The starting design was an 86-residue minibinder against bacterial ribosome-binding factor A.

Target: MSKSPTPRIRKVNGLVQEIVAEAVAELIDPELGFVTITGVDCSPDLRKAVVYFSPLGTAEERKASGDALERATKRVQAEVARQVRMKFTPVIEFAVDTAVENGMRITRILGEIETEESDQGVTQ

Starting design: SRERRRERYRARAKRFKARFDALVEELGVDAASVKLYVTPYGNPILDFRRADDMTREEYEKALELLAEFQREAKQALRELKKEEEQ

Backbone model:
């Protein structure tokens, strides 16, 4: 059972995501390729934020992008700290979002019955 | 030169932004749900936001935009990399 964030956590998630996307886009790192930021999940106590991303490219390019984000984590966290006016700043962690490709976030939660083909296959 | 290389990255950014905007309009995607940035090296960064009130249809349109843009951008970046190897 996945748990929906509270309105407060949703607001923090959105704010952090915007700051992170802008900070990532300004990184001067030639190894950072094409990535999509897909979401942020802050912990209920706001001490940790997981930033989900989906890198595009070959296996080598995807790894390079992930390594670039990992190298940039402290710089990105500093930018979040600068812009967020909370009692404390969440520690930032980047994680690959394997569920977003081809809309697979729903399929991960519901197993394999929720693929787009599964809906149509049920009507066959 | 540094200035000429920066002009190439700006041209790349302009191309990606124009194509992204065209896809947003073509597919009817809510502009608040997907944003495009381009790094100083001309690589796209997408920011995909799933609003709580987004319908399944709106979500599927946003995913379609992501898939189409990613496919086209991947091809464009590969062509540029081949040119640099010459």
């Amino acid at each position: 059972m996945s748990k929906s964030p509270t309105p407060r956590i949703r607001k923090v998630n959105g704010l952090v995501q915007e700051i992170v996307a802008e900070a990532v886009a300004e990184l001067i790192d030639p190894e950072l390729g094409f990535v999509t930021i897909t979401g942020v999940d802050c912990s209920p106590d706001l001490r940790k934020a997981v930033v989900y991303f989906s890198p595009l490219g070959t296996a080598e390019e995807r790894k390079a992008s992930g390594d670039a984000l990992e190298r940039a984590t402290k710089r990105v966290q500093a930018e979040v700290a600068r812009q967020v006016r909370m009692k404390f700043t969440p520690v930032i962690e980047f994680a690959v979002d394997t569920a977003v490709e081809n809309g697979m976030r729903i399929t991960r939660i519901l197993g394999e019955i929720e693929t787009e083909e599964s809906d149509q296959g049920v009507t066959q | 030169s540094r200035e000429r290389r920066r002009e190439r990255y700006r041209a790349r950014a302009k191309r990606f932004k124009a194509r992204f905007d065209a896809l947003v309009e073509e597919l009817g995607v809510d502009a608040a749900s997907v944003k495009l940035y381009v790094t100083p090296y001309g690589n796209p960064i997408l920011d995909f936001r799933r609003a709580d009130d987004m319908t399944r249809e709106e979500y599927e349109k946003a995913l379609e935009l992501l898939a189409e843009f990613q496919r086209e951008a991947k091809q464009a970046l590969r062509e540029l990399k081949k040119e640099e190897e010459q």

The binder's second strand paired with a target strand, L46 and F48 making backbone hydrogen bonds to target V35 and I37. Binder Y37, I45, D47 and R49 lay against the target helix carrying Q17, A21 and A25, while the binder's second helix covered target F34, L56 and G103. All structures and effects on binding described here came from a prediction model, not from laboratory tests.

## Variant 1: F48L

Binder F48, in the second strand, bonded through its backbone to target Q17 and I37. With leucine there, predicted affinity was essentially unchanged, and the starting design remained the working design. L48 kept those bonds and touched target V100, suggesting that the ring was dispensable.

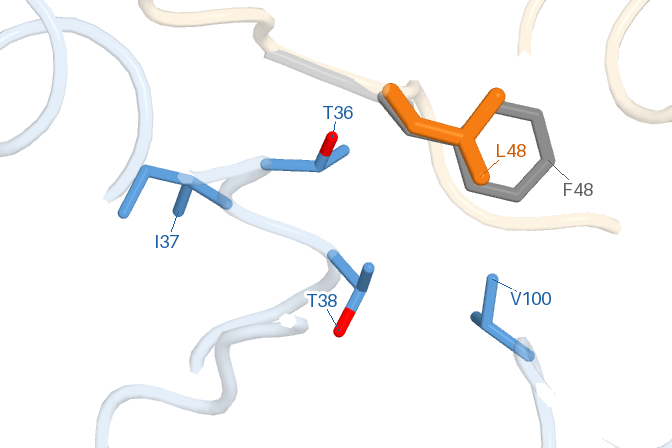
F48L near target T36, I37, T38 and V100, with the old side chain gray, the new one orange and target residues blue. Throughout, dashed lines are the polar contacts of just the one model drawn; the text goes by what most predictions agree on, which may be fewer bonds.

## Variant 2: P40T, L66I, K74M

Binder loop residue P40 rested on target E26; in the second helix, L66 grazed target T36 and K74 lay on L56. Predicted binding was stronger, and this became the working design. T40 only brushed target A25 and I28, but I66 reached M104 and M74 covered F34 as well as L56. Added nonpolar contact was a plausible cause, though this variant could not apportion the credit.

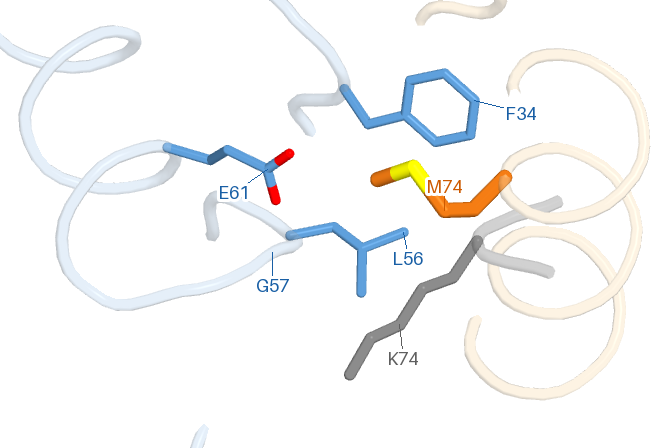
K74M with target F34, L56, G57 and E61.

## Variant 3: L63F

L63, in the binder's second helix, sat against target G103 and M104. The edit was predicted to be harmless but brought no gain, and was not kept. F63 met target N102 and I106 instead, while binder I66 lost M104, apparently trading one patch of contact for another.

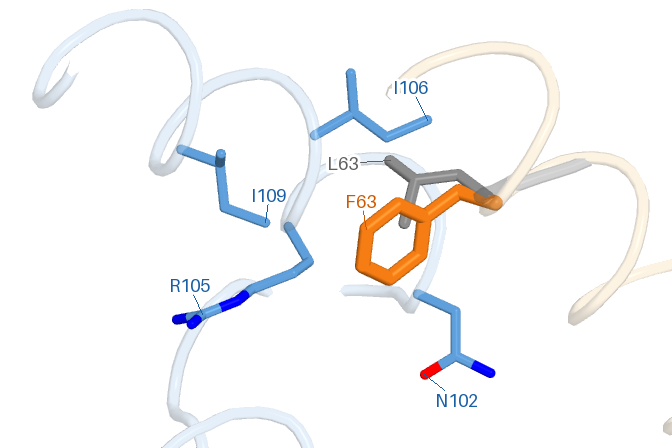
L63F overlaid near target N102, R105, I106 and I109.

## Variant 4: L46V

Binder L46 paired with target V35 and I37 and leaned on T36. Predicted affinity held steady, so leucine stayed. V46 preserved all of these contacts, probably because valine suits strands and the pairing relied on backbone atoms.

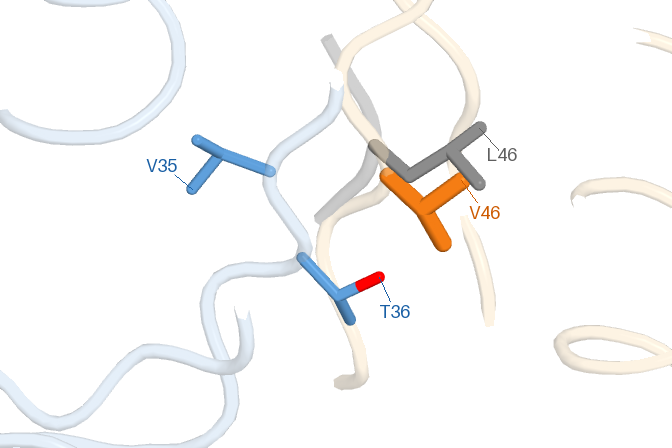
L46V beside target V35 and T36.

## Variant 5: A73P

A73, in the binder's second helix, faced target F34. By the model, the variant was far less likely to bind, and it was dropped. No reliable pose emerged. Proline lacks the amide hydrogen needed within a helix and probably distorted the segment covering F34.

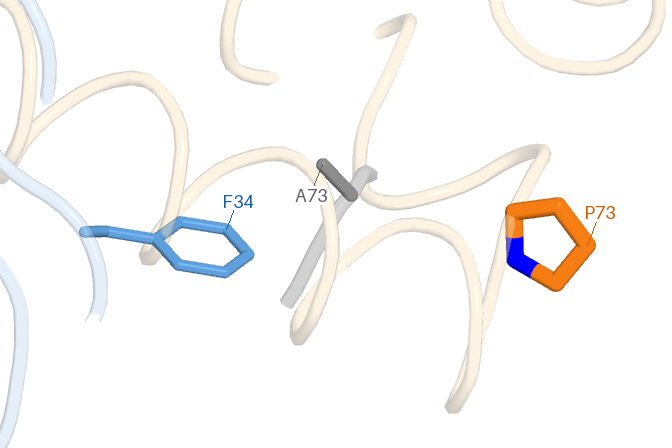
A73P superimposed beside target F34.

## Variant 6: T40V, P44Y, Y59I

In the binder's loop, T40 brushed target A25 and I28, and P44 lay on F34; helical Y59 skimmed target A99 and V100. Predicted affinity fell, and the edits were discarded. V40 grazed target I28, Y44 kept F34 and added backbone bonds to G33 and V35, and I59 met I109. However, binder I45 lost target V35, and L63 and I66 both lost M104. That lost packing may have outweighed the new bonds, but no single edit could be blamed.

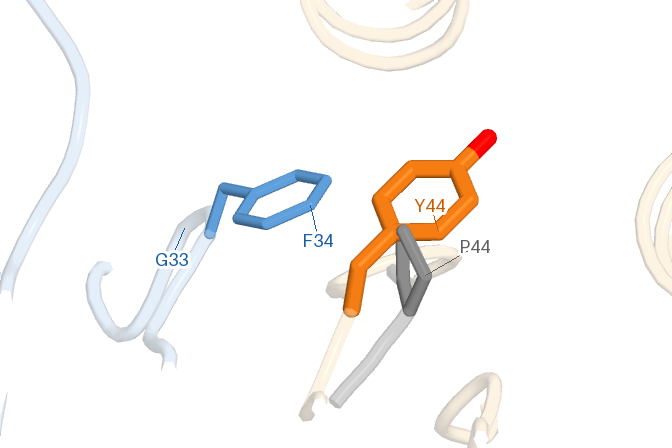
P44Y overlaid near target G33 and F34.

## Variant 7: I66L

Binder I66 rested on target M104. Restoring the original leucine made predicted binding much weaker, so isoleucine stayed. L66 still touched M104, but binder I45, F48 and R49 lost contacts with target V35, Q17 and G14, respectively. Isoleucine branches at its beta carbon, nearer the backbone, and that shape may have helped seat the neighboring strand.

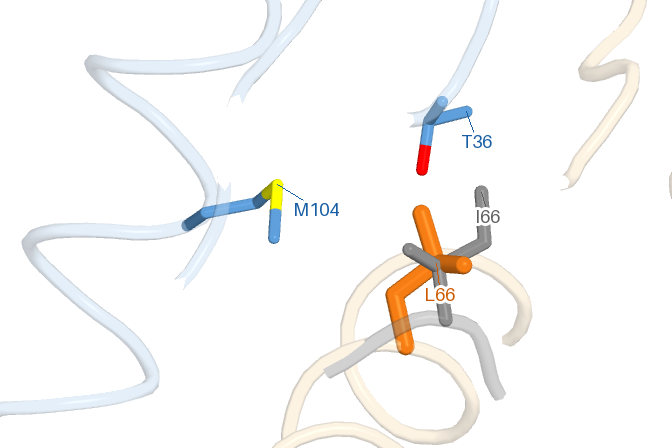
I66L with target T36 and M104.

## Variant 8: F48H, D52E, Q70L

Binder F48 touched target T38 alongside its backbone bonds, loop residue D52 formed a salt bridge with target R10, and helical Q70 bonded to target T36 and touched L56. Together the edits were predicted to be very harmful and were set aside. The model could not place the binder with confidence, leaving the cause unresolved. A more polar side chain at 48, which had tolerated leucine, was one possibility.

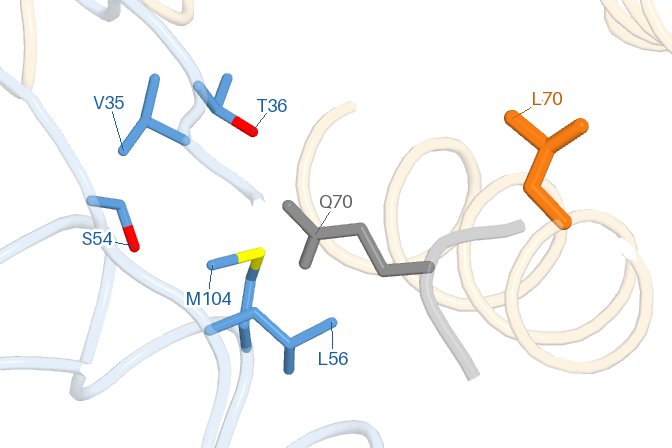
Q70L superimposed near target V35, T36, S54, L56 and M104.

## Variant 9: Q70G

Binder Q70 reached from the second helix to hydrogen-bond with target T36 and touch L56. Predicted affinity rose with glycine, giving a new working design. G70 made only slight contact with target F34 and L56. Binder N43 gained a bond to the target G33 backbone, D47 settled against Q17 and I66 against T36, although Y37, P44 and I45 each gave up some packing. Removing the side chain may have let the helix fit more comfortably, offsetting the lost hydrogen bond and glycine's usual cost to helix stability.

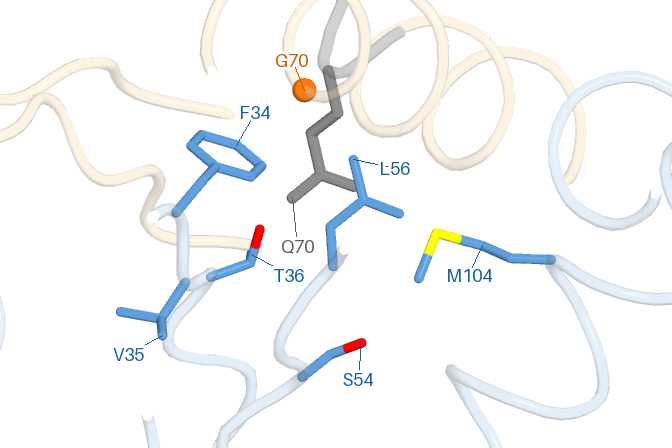
Q70G with target F34, V35, T36, S54, L56 and M104.

## Variant 10: Y41H

Binder loop residue Y41 lay against target I28. The model rated the variant about as likely to bind, and it was not adopted. H41 kept I28 and added a hydrogen bond to target E26, which perhaps gained little in competition with water.

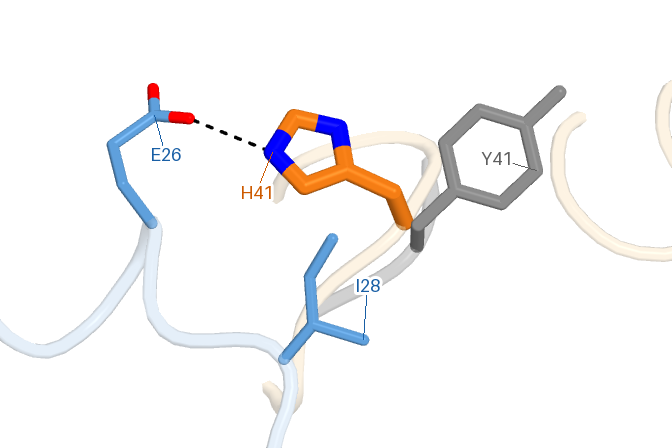
Y41H beside target E26 and I28.

## Variant 11: E68A

E68, in the binder's second helix, had no consistent target contact. Predicted binding was no different, and glutamate remained. A68 made no steady contact either, consistent with a position outside the interface.

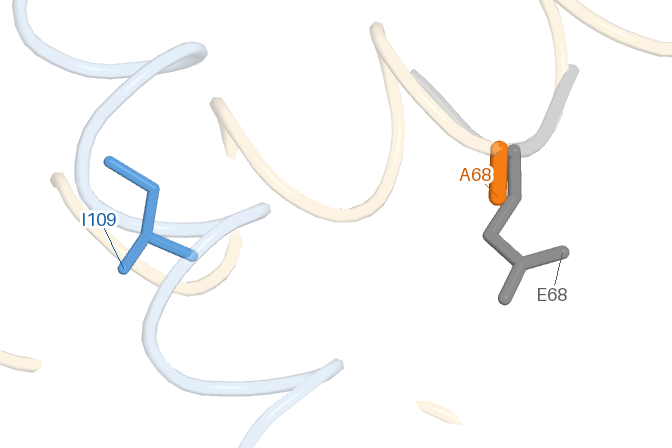
E68A with target I109.

## Variant 12: E64V

E64, on the same binder helix, also lacked a lasting target contact. Predicted affinity fell sharply, and the edit was rejected. The binder shifted, with V64 just grazing target T38. The contacts did not explain the loss, though valine's poor fit to helices may have contributed.

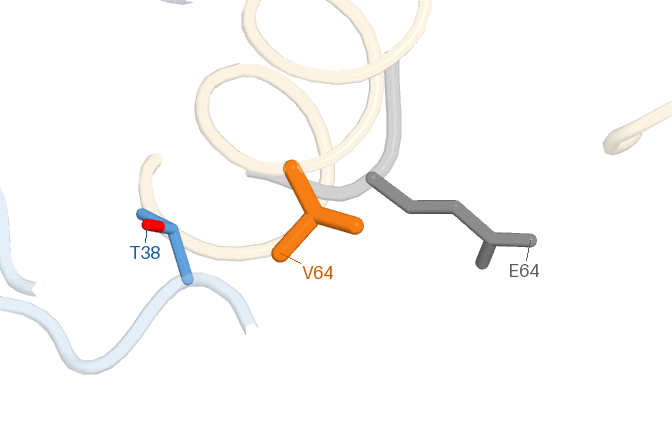
E64V overlaid near target T38.

## Variant 13: D47S

Binder strand residue D47 hydrogen-bonded to target Q17 and nestled against Q17 and A21. Serine was predicted to be neutral and was not carried forward. S47 kept the bond but lost the packing, and binder Y41, F48 and R49 also shed contacts. A negative charge therefore seemed unnecessary here.

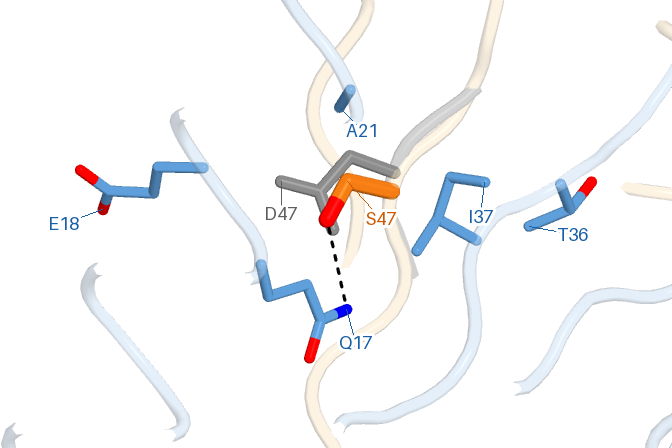
D47S with target Q17, E18, A21, T36 and I37.

## Variant 14: Y37R, D47E, R49N

Y37, in the binder's first strand, covered target A21 and E22; D47 engaged Q17 and A21; and loop residue R49 bonded to the target G14 backbone and touched Q17. Predicted affinity stayed level, leaving the working design unchanged. R37 kept its packing and added a salt bridge to E22, E47 reproduced the aspartate's contacts, and N49 bonded to Q17 instead of G14. This face seemed to accept varied polar residues, although opposing effects could have cancelled.

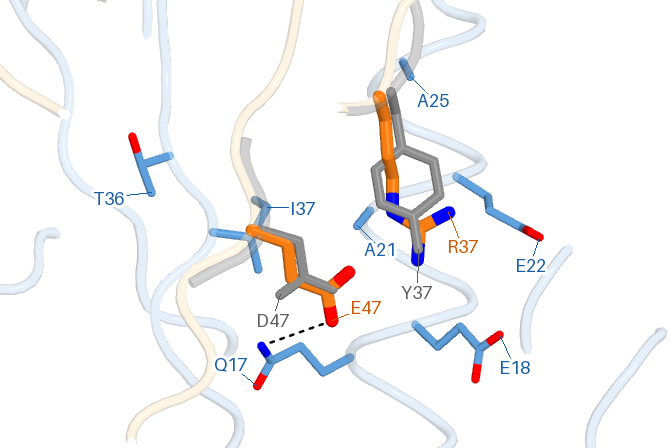
D47E and Y37R with target Q17, E18, A21, E22, A25, T36 and I37.

## Variant 15: I66V

Binder I66 now touched both target T36 and M104. The smaller residue was predicted to be harmless, with no advantage, and isoleucine was retained. V66 kept T36 but lost M104. Since leucine had reached M104 and still fared poorly in the predictions, beta branching appeared to matter more than that contact, although leucine had been tried before Q70G.

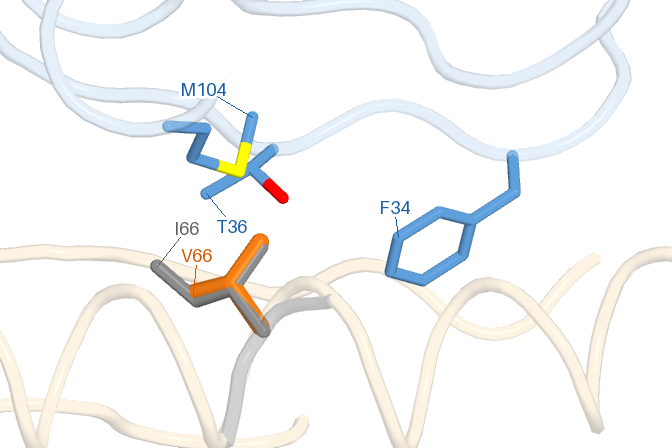
I66V with target F34, T36 and M104.

## Variant 16: L46Y

Binder L46 lay against target F34 and T36 while pairing with V35 and I37. Tyrosine made the design much less likely to bind, by the model, and was discarded. No dependable pose was found. Given that valine had been tolerated, the large ring probably crowded the site and disrupted strand pairing.

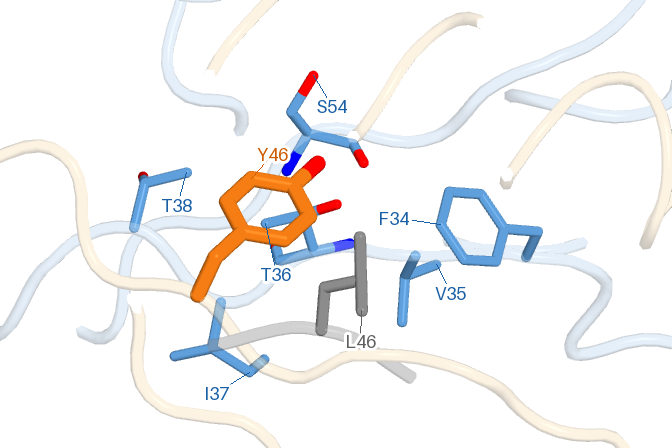
L46Y superimposed near target F34, V35, T36, I37, T38 and S54.

## Variant 17: L63Q

Binder L63 covered target G103 and M104. Predicted binding became far weaker, so leucine was kept. The pose moved, Q63 held no steady contact, and binder Y41, I45 and D47 lost packing on target I28, A25 and Q17. With phenylalanine accepted earlier, this position appeared to need a hydrophobic side chain.

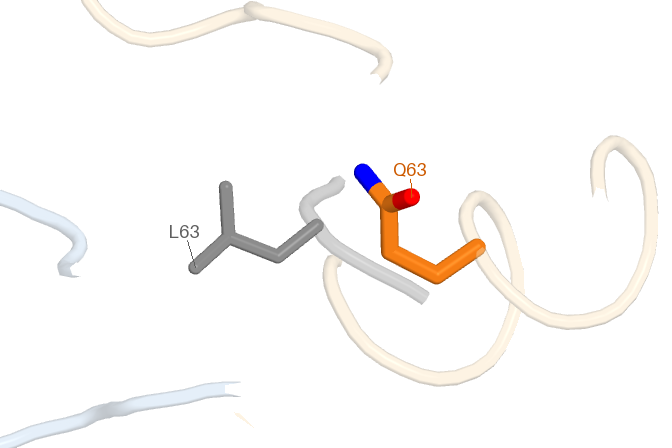
L63Q in an overlay, with no target residue near enough to draw.

## Variant 18: R71G

R71, in the binder's second helix, only skimmed target L56. The edit was predicted to be harmful and was not kept. G71 remained marginally near L56. Binder Y41, I45 and D47 lost packing on target I28, A25 and Q17, while Y37, Y41 and P44 gained A25, P30 and F34. Glycine may have loosened the helix here without the improved fit inferred at position 70.

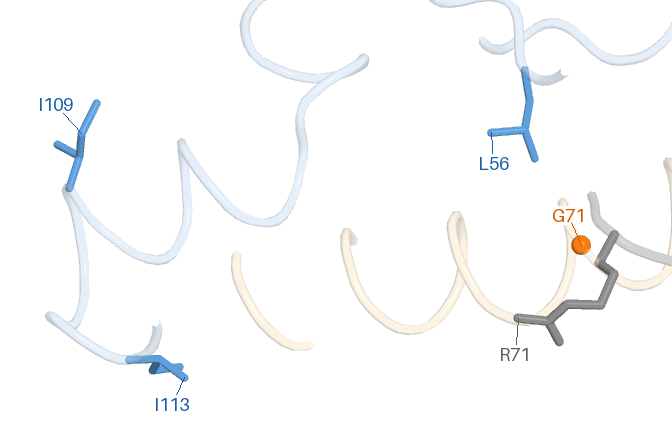
R71G with target L56, I109 and I113.

## The final design

The best design was variant 9, carrying P40T, L66I, Q70G and K74M. It was far more likely to bind than the start, by the model, and its interface was predicted with confidence.

Final design: SRERRRERYRARAKRFKARFDALVEELGVDAASVKLYVTTYGNPILDFRRADDMTREEYEKALELIAEFGREAMQALRELKKEEEQ

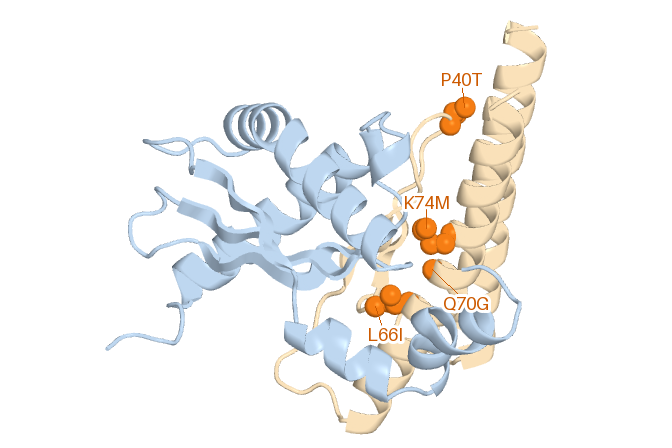
The final complex, with the target pale blue, the binder pale orange and side chains that differ from the start as orange spheres.

## What this target wants

The predictions favored a binder strand paired with target V35 and I37 through positions 46 and 48. Leucine or valine suited 46, and phenylalanine or leucine suited 48. Beside it, binder I45 covered target V24 and A25, while 47 accepted varied polar residues that bonded to target Q17.

On the second helix, the model favored a sizeable hydrophobic residue at 63, near target G103 and M104, and a beta-branched one at 66, over T36. Glycine was preferred to glutamine at 70. Binder F69, A73 and M74 surrounded target F34, and R78 and K81 formed salt bridges with target E61 and E31, though these contributions were not isolated.

The predictions argued against tyrosine at 46, glutamine at 63, leucine at 66 and proline at 73. Valine at 64 and glycine at 71 were also disfavored, even though those positions had little or no target contact. Extra polar bonds at the edges brought no clear predicted gain.